# Side-chain choices in a minibinder against an Anaerolineae response regulator

The target, a response regulator from Anaerolineae (possibly one domain of it): MLNQHSRPKRILIVDDEPTLVFFLKQALQEAQLAYVVDGASSGEEALTKLTYNIYDLLVTDLKMPGISGFTLVEVARSLHPTINVILMTAFGSREVQDESEQLKVNGYLIKPFPIAQLQEMIREILMIKELPSPSLTAERNYPPLSPR

The starting design, a 76-residue minibinder: SKIMAAFELQKPMIYSYLDEFYPMAKKEGKSKEKGFNLFFKAYVAYFFPGATEEEKKKLRKEFKKMYDEVALIADQ

Backbone model:
Amino acid sequence: MLNQHSRPKRILIVDDEPTLVFFLKQALQEAQLAYVVDGASSGEEALTKLTYNIYDLLVTDLKMPGISGFTLVEVARSLHPTINVILMTAFGSREVQDESEQLKVNGYLIKPFPIAQLQEMIREILMIKELPSPSLTAERNYPPLSPR
Amino acid sequence: SKIMAAFELQKPMIYSYLDEFYPMAKKEGKSKEKGFNLFFKAYVAYFFPGATEEEKKKLRKEFKKMYDEVALIADQ
């Protein structure tokens, strides 16, 4: 049941490398409080999460053992028609670019990519910014790193 | 170097990451050495993509020290 306040955006990160899922999940959650980040280290785990949770953005590797990212995107859109998709891939080949275009994804990244690039892409796709008064509010945009 | 200065600023965050990563890697059956290599490679690839080989060698020494420190505390 939704409260009177809007819910935070939910992001699912999927890659068969659990270390990458860990890093992206941590980096995105600590840098932004406007969204909640989940991770899955297989297509099967991701499918379970997509079935039982609402997500606004799927960030997935295209080439995975088992359930591929291609299949995952198709299922995700069937379950969540408004879901946005960012693909991650180790290869920037024409075949991968063609597959990305067929999937009509909202973003496309070649691994490894700077974390800031993903953060900005997420902000643009999910429109995570201030209220609808954007005229000239952003003077300093780089938060300091948190000590700990 | 600029990368080494950024590393110093990121140390508290790196410790926070390691506190969660080490138990996860152990639960997945990774040895301490394999877990460290996975963590270090991924961190440098995504947070320091421009690091030179010389900078990577310096970073590796610092990350290993931090990793061993976290592992020691976690394993008690």

The site centers on a target helix carrying T19, L20, F22, F23, Q26 and A27, with P112, F113 and I115 alongside. At the start, binder helix 1 lies against target F22 through Y17, E20, F21 and M24. Binder helix 2 meets target F23 through F39, A42 and Y43, and reaches target I115 through Y46 and F47.

All structures and binding outcomes here are computed predictions, not measurements. Each step is made on the best design so far and compared with it.

## Helix 2 at the target's P112 loop, helix 1 at target Q26

Step 1 is Y46A. On binder helix 2, Y46 rests against target L20, P112, F113 and I115. Honestly, the Y46A mutant looks like a step backward in the prediction, so the tyrosine stays. The variant cannot be placed reliably on the target, which leaves no new contacts to read. Most likely, a methyl group is too small to span the hydrophobic patch that the ring covers.

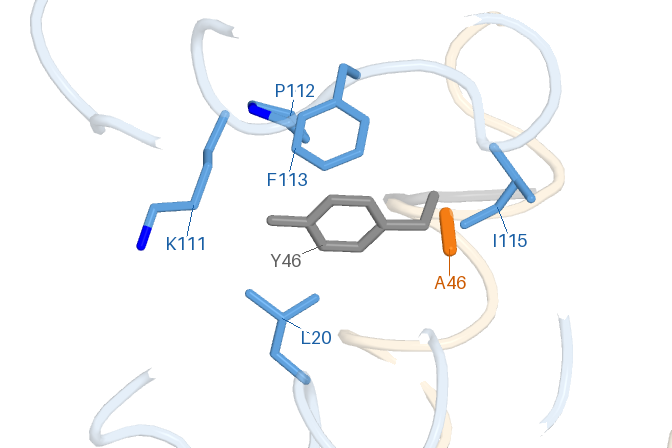
Y46A laid onto the earlier design's pose near target L20, K111, P112, F113 and I115, with the old side chain gray, the new one orange and target residues blue. These views use one predicted model apiece and draw its polar contacts as dashes; the text follows the consensus of the predictions, so the two can differ.

Step 2 is Y17S/F39Y. Binder Y17 lies against target F22, F23 and Q26 and hydrogen-bonds to the backbone of A27, while binder F39 touches target F23. Against the target, this form is predicted to perform on a par with the best design so far, and it is not kept. The binder shifts: S17 only grazes target F22 and Q26, Y39 still meets target F23, and A45 settles against target P112. The new contact may offset those lost, but the two substitutions cannot be judged separately.

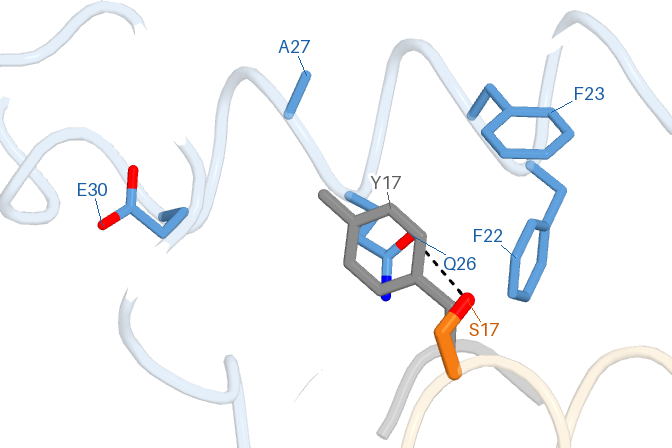
Y17S with target F22, F23, Q26, A27 and E30.

Step 3 is A45P, at a helix 2 alanine that only brushes target P112. The substitution is computed to be roughly neutral for affinity, and A45 stays. No dependable pose emerges, so contacts cannot explain the result. Proline lacks a backbone NH and often disturbs helices, so I would be cautious about reading this as real tolerance.

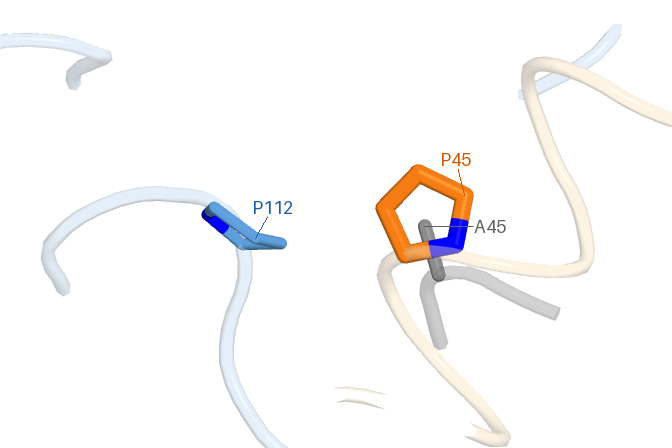
A45P with target P112.

Step 4 is Y17H/E20M. Binder Y17 touches target F22, F23, Q26 and the A27 backbone, and binder E20 leans on target F22 while hydrogen-bonding to Q26. Note that this pair weakens predicted affinity, so both substitutions are dropped. The model gives no trustworthy placement. Methionine cannot replace the glutamate's hydrogen bond and histidine offers a smaller ring than tyrosine, so either or both could be responsible.

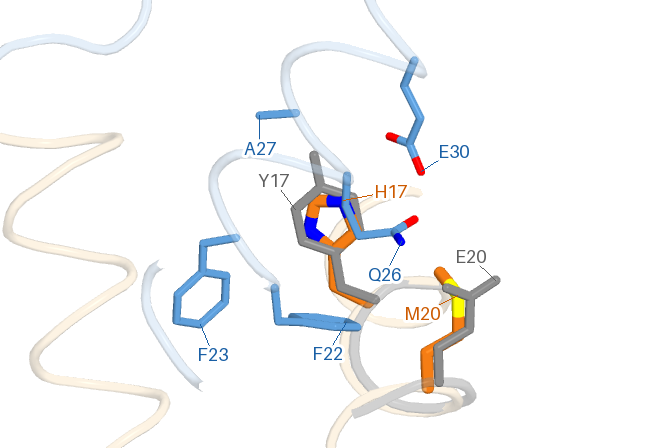
Y17H/E20M with target F22, F23, Q26, A27 and E30.

Step 5 is E20K/L72A. Binder E20 contacts target F22 and Q26, whereas L72, on helix 3, has no consistent target contact. What is modeled here appears to enhance binding, and both substitutions are carried forward. K20 does much as glutamate did, lying against target F22 and hydrogen-bonding to Q26, and A72 remains off the interface. These contacts do not explain the gain, and neither substitution can claim it alone.

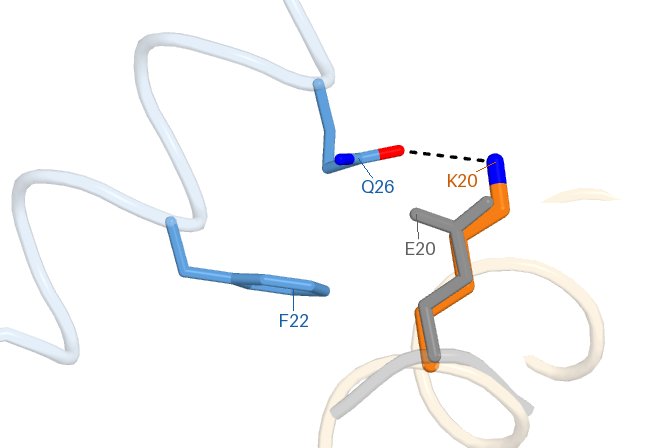
E20K with target F22 and Q26.

## Around target E17, P18 and T19

Step 6 is F21Y, on a helix 1 ring that sits against target T19 and F22. In the model, the F21Y mutant honestly looks like an improvement, and it is kept. Y21 retains both contacts and adds a hydrogen bond to target T19. The pose also adjusts, bringing binder L38 against that threonine. The likely lesson is that a threonine beside an aromatic residue suits tyrosine, whose ring preserves the packing while its hydroxyl finds a polar partner.

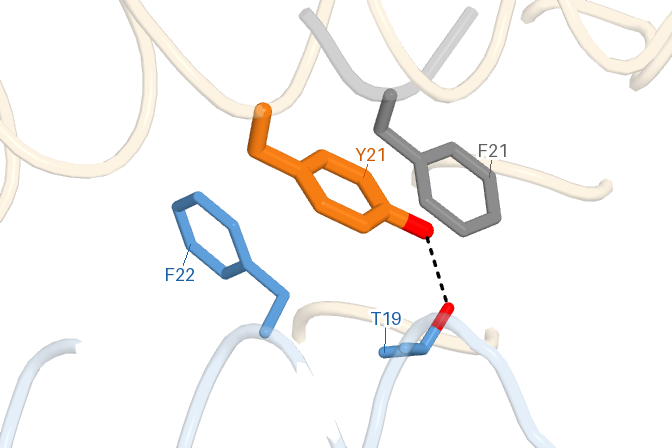
F21Y with target T19 and F22.

Step 7 is A42Y. This helix 2 alanine touches only target F23. Against the target, the A42Y form is predicted to perform far better than the best design so far, and it is carried forward. With some movement of the binder, Y42 reaches target E17, T19 and L20 as well as F23. Alanine probably leaves unfilled space here, and the large ring buries more of the target helix while keeping the original contact.

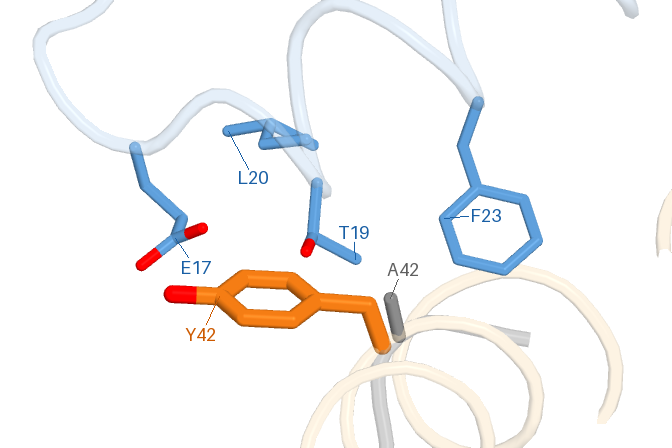
A42Y with target E17, T19, L20 and F23.

Step 8 is L38K, at the helix 2 leucine now touching target T19. The substitution is neutral with respect to predicted affinity, so it is not adopted. In a shifted pose, K38 lies along target E17 and T19 and forms a salt bridge with E17. An ion pair need not bring a net gain, since both charges give up some favorable contact with water, and that may be the case here.

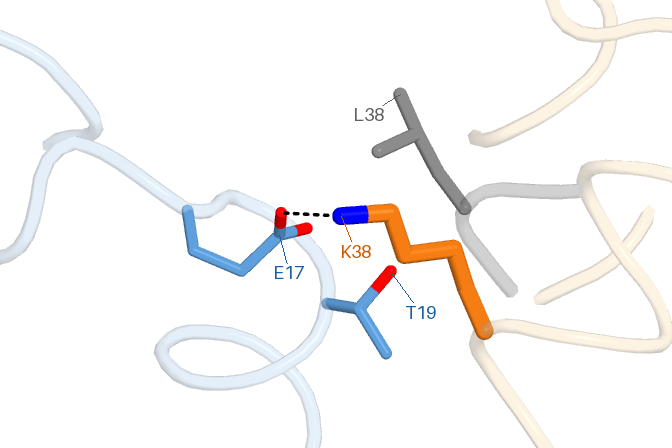
L38K with target E17 and T19.

Step 9 is L18M/K30W. Binder L18, on helix 1, makes no lasting target contact, and the loop residue K30 only skims target E17, P18 and T19. As modeled, the pair appears to enhance binding, and both are kept. The pose changes, with binder W30 and M24 both coming to rest on target P18, while M18 stays out of contact. Aromatic rings often stack well on proline, which makes the tryptophan a tempting explanation, but this step does not isolate it.

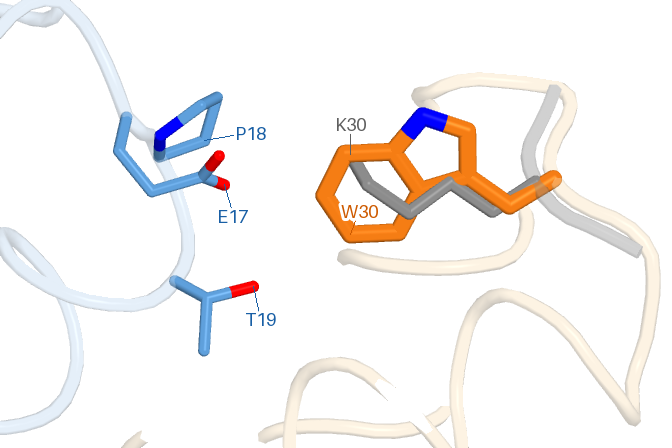
K30W with target E17, P18 and T19.

## Across the target's hydrophobic face

Step 10 is M24Q/Y46R. Binder M24 covers target P18 and F22, and Y46 covers target L20, P112, F113 and I115. Frankly, the double mutant looks like a predicted setback, and it is discarded. Q24 hardly reaches target F22, while R46 leaves the tyrosine's patch for target A27 and a salt bridge with E30. As the binder moves, its Y42 trades packing against target E17 for a hydrogen bond. The new polar contacts apparently fail to repay the lost hydrophobic ones. That agrees with Y46A, although M24Q may share the blame.

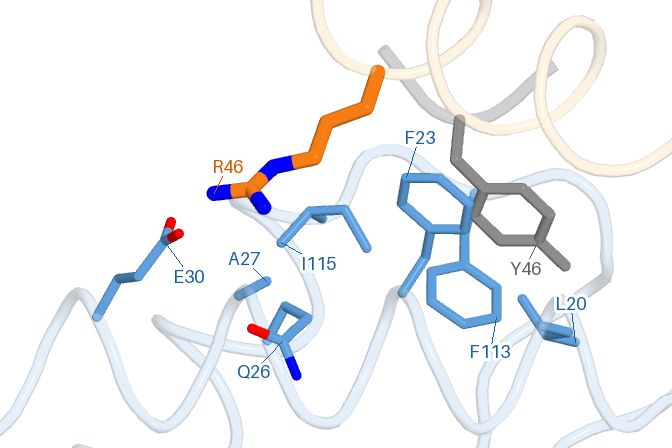
Y46R with target L20, F23, Q26, A27, E30, F113 and I115.

Step 11 is K20E, a reversion of the binder lysine that touches target F22 and hydrogen-bonds to Q26. The K20E form is computed to perform about as well as the best design so far, and lysine stays. E20 keeps the contact with target F22 but shows no hydrogen bond. In this background, neither that bond nor the sign of the charge seems to matter much, which is further reason not to credit step 5 to lysine alone.

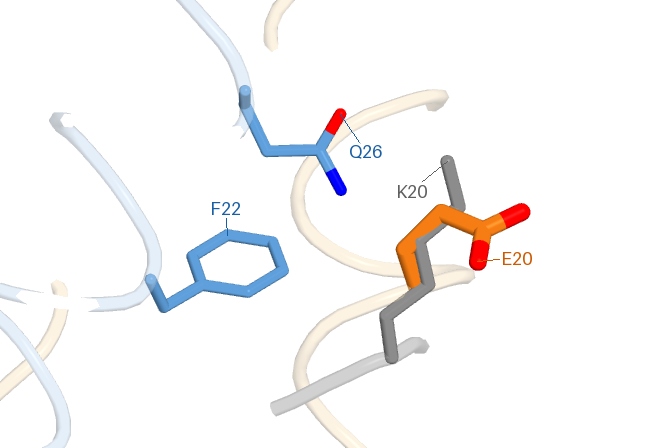
K20E with target F22 and Q26.

Step 12 is K20E/E28K, combining that reversion beside target F22 and Q26 with a change at binder E28, which touches target P18 from helix 1. Together, the substitutions are expected to be neutral for affinity, and the pair is not kept. This time E20 both touches target F22 and hydrogen-bonds to Q26. K28 still meets target P18, though binder M24 loses its own contact there. Glutamate and lysine both have methylene groups to pack with, which may be why they swap so easily.

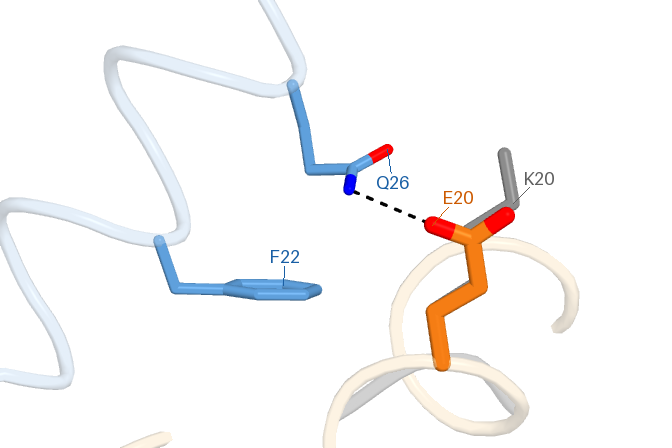
K20E, from the K20E/E28K pair, with target F22 and Q26.

## The binder's loop and helix 2 beside target P18 and T19

Step 13 is L38K again, now in a binder carrying L18M/K30W, where L38 still rests on target T19. Note that here it weakens predicted affinity sharply, and it is rejected. The complex has no reliable pose, so there are no contacts to explain the drop. Only M18 and W30 distinguish this variant from that of step 8, suggesting that the lysine's effect depends on the surrounding side chains or the pose they favor.

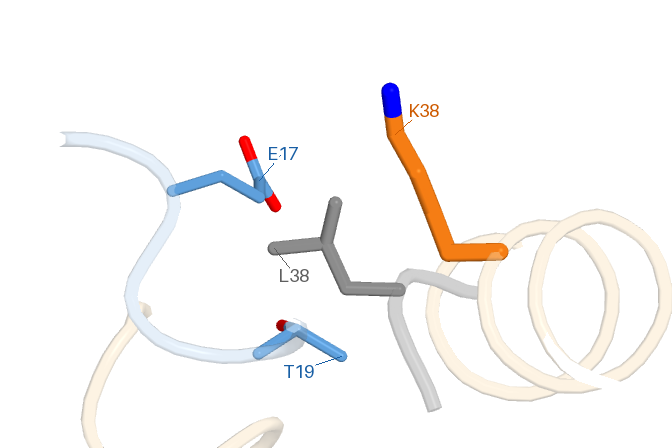
L38K with target E17 and T19.

Step 14 is W30H, at the binder loop tryptophan lying on target P18. The modeled change appears to leave binding unaffected, and W30 is retained. H30 makes no persistent target contact. Since losing the ring's contact with the proline costs so little, that contact is unlikely to be the whole story of step 9.

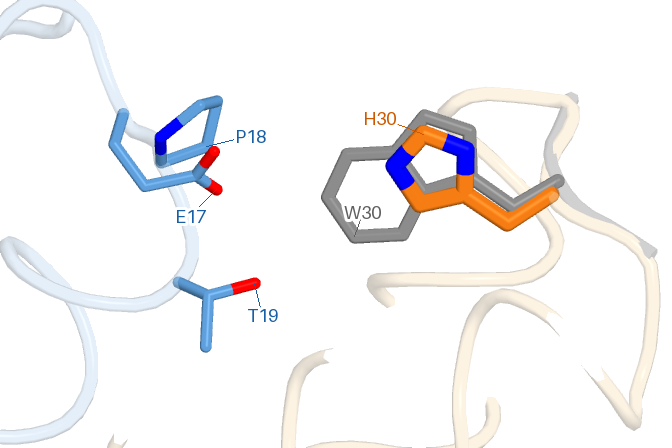
W30H with target E17, P18 and T19.

Step 15 is E28K/L38K/F48L. Binder E28 touches target P18, L38 touches target T19, and the loop residue F48 has no regular target contact. Honestly, the triple mutant looks like a predicted improvement, and all three substitutions go forward. K38 forms a salt bridge with target E17 and keeps T19. K28 stays on target P18, binder M24 comes off it, and L48 remains away from the interface.

It is tempting to credit the salt bridge, but L38K alone is neutral in one background and much worse in this very one. Presumably E28K, F48L or both make the lysine easier to accommodate. The contacts do not show how, so the gain belongs to the combination.

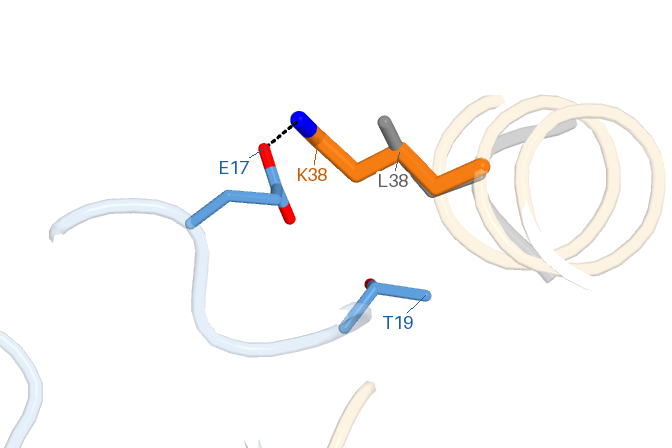
L38K, from the triple substitution, with target E17 and T19.

## The N-terminal part of helix 1

Step 16 is Y17K. In the current pose, binder Y17 lies against target F23, Q26 and E30 and hydrogen-bonds to E30. Against the target, the Y17K form is predicted to match the best design so far, and tyrosine stays. K17 keeps the contact with target F23 and forms a salt bridge with E30, plausibly trading ring packing for charge pairing. Along with the serine variant, this suggests a tolerant position. The loss seen with histidine cannot be separated from E20M.

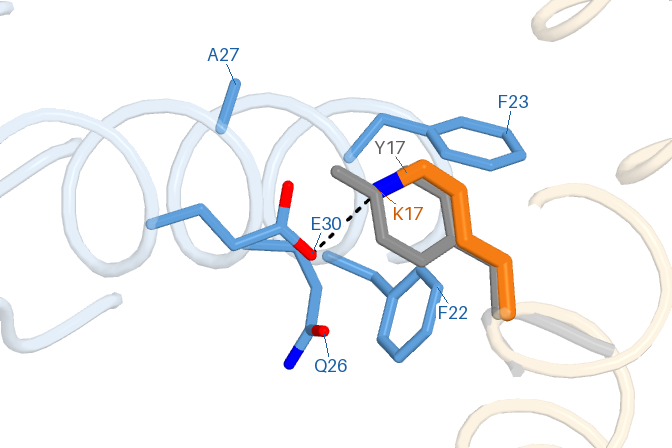
Y17K with target F22, F23, Q26, A27 and E30.

Step 17 is Y15L, at a helix 1 tyrosine with no sustained target contact. The substitution is neutral for computed affinity and is not kept. L15 has no stable partner on the target either, as fits a position outside the binding face.

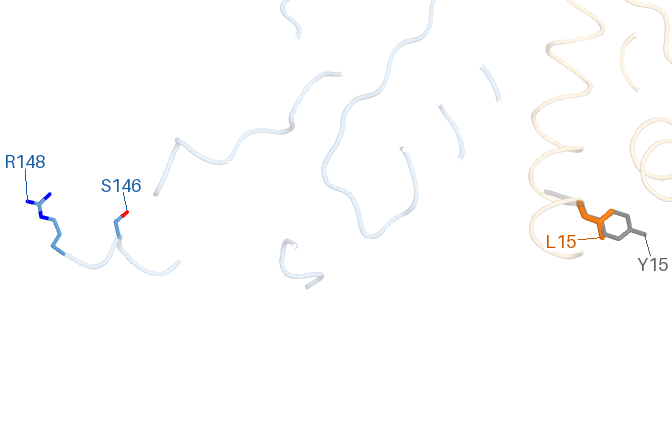
Y15L with target S146 and R148.

## The whole interface

The overall best is the design from step 15, which carries L18M/E20K/F21Y/E28K/K30W/L38K/A42Y/F48L/L72A. It is predicted to bind far better than the start, and its interface is modeled with confidence.

Its sequence: SKIMAAFELQKPMIYSYMDKYYPMAKKKGWSKEKGFNKFFKYYVAYFLPGATEEEKKKLRKEFKKMYDEVAAIADQ

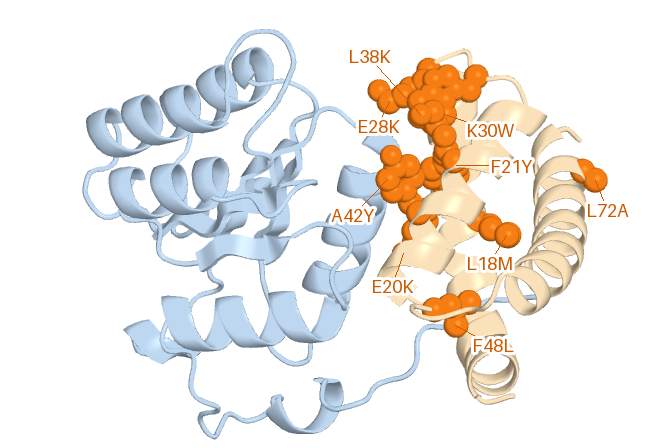
The whole final complex, with the target pale blue, the binder pale orange and the side chains that differ from the start as orange spheres.

The predictions favor an aromatic core over target T19, L20, F22 and F23, extending to the patch at P112, F113 and I115. Three binder tyrosines have support from single substitutions. Y42 spans the target helix and brings a large predicted gain over alanine, Y21 combines packing with a hydrogen bond to target T19, and Y46 links target L20 to the neighboring patch. Binder F39, Y43 and F47 surround target F23, and M24 covers target F22, though none of these is tested alone.

At the rim, the predictions allow more choice. Binder position 17 takes tyrosine or lysine near target E30, positions 20 and 28 take long side chains of either charge, and position 30 takes tryptophan or histidine. Lysine at binder position 38, paired with target E17, is favored only in the company of E28K and F48L.

The models argue against shrinking binder Y46, and against the pairs M24Q/Y46R and Y17H/E20M. They also give no reason to add a salt bridge for its own sake, since no single substitution that makes one improves predicted binding. They favor covering the hydrophobic surface first, then adding polar contacts that leave that packing intact.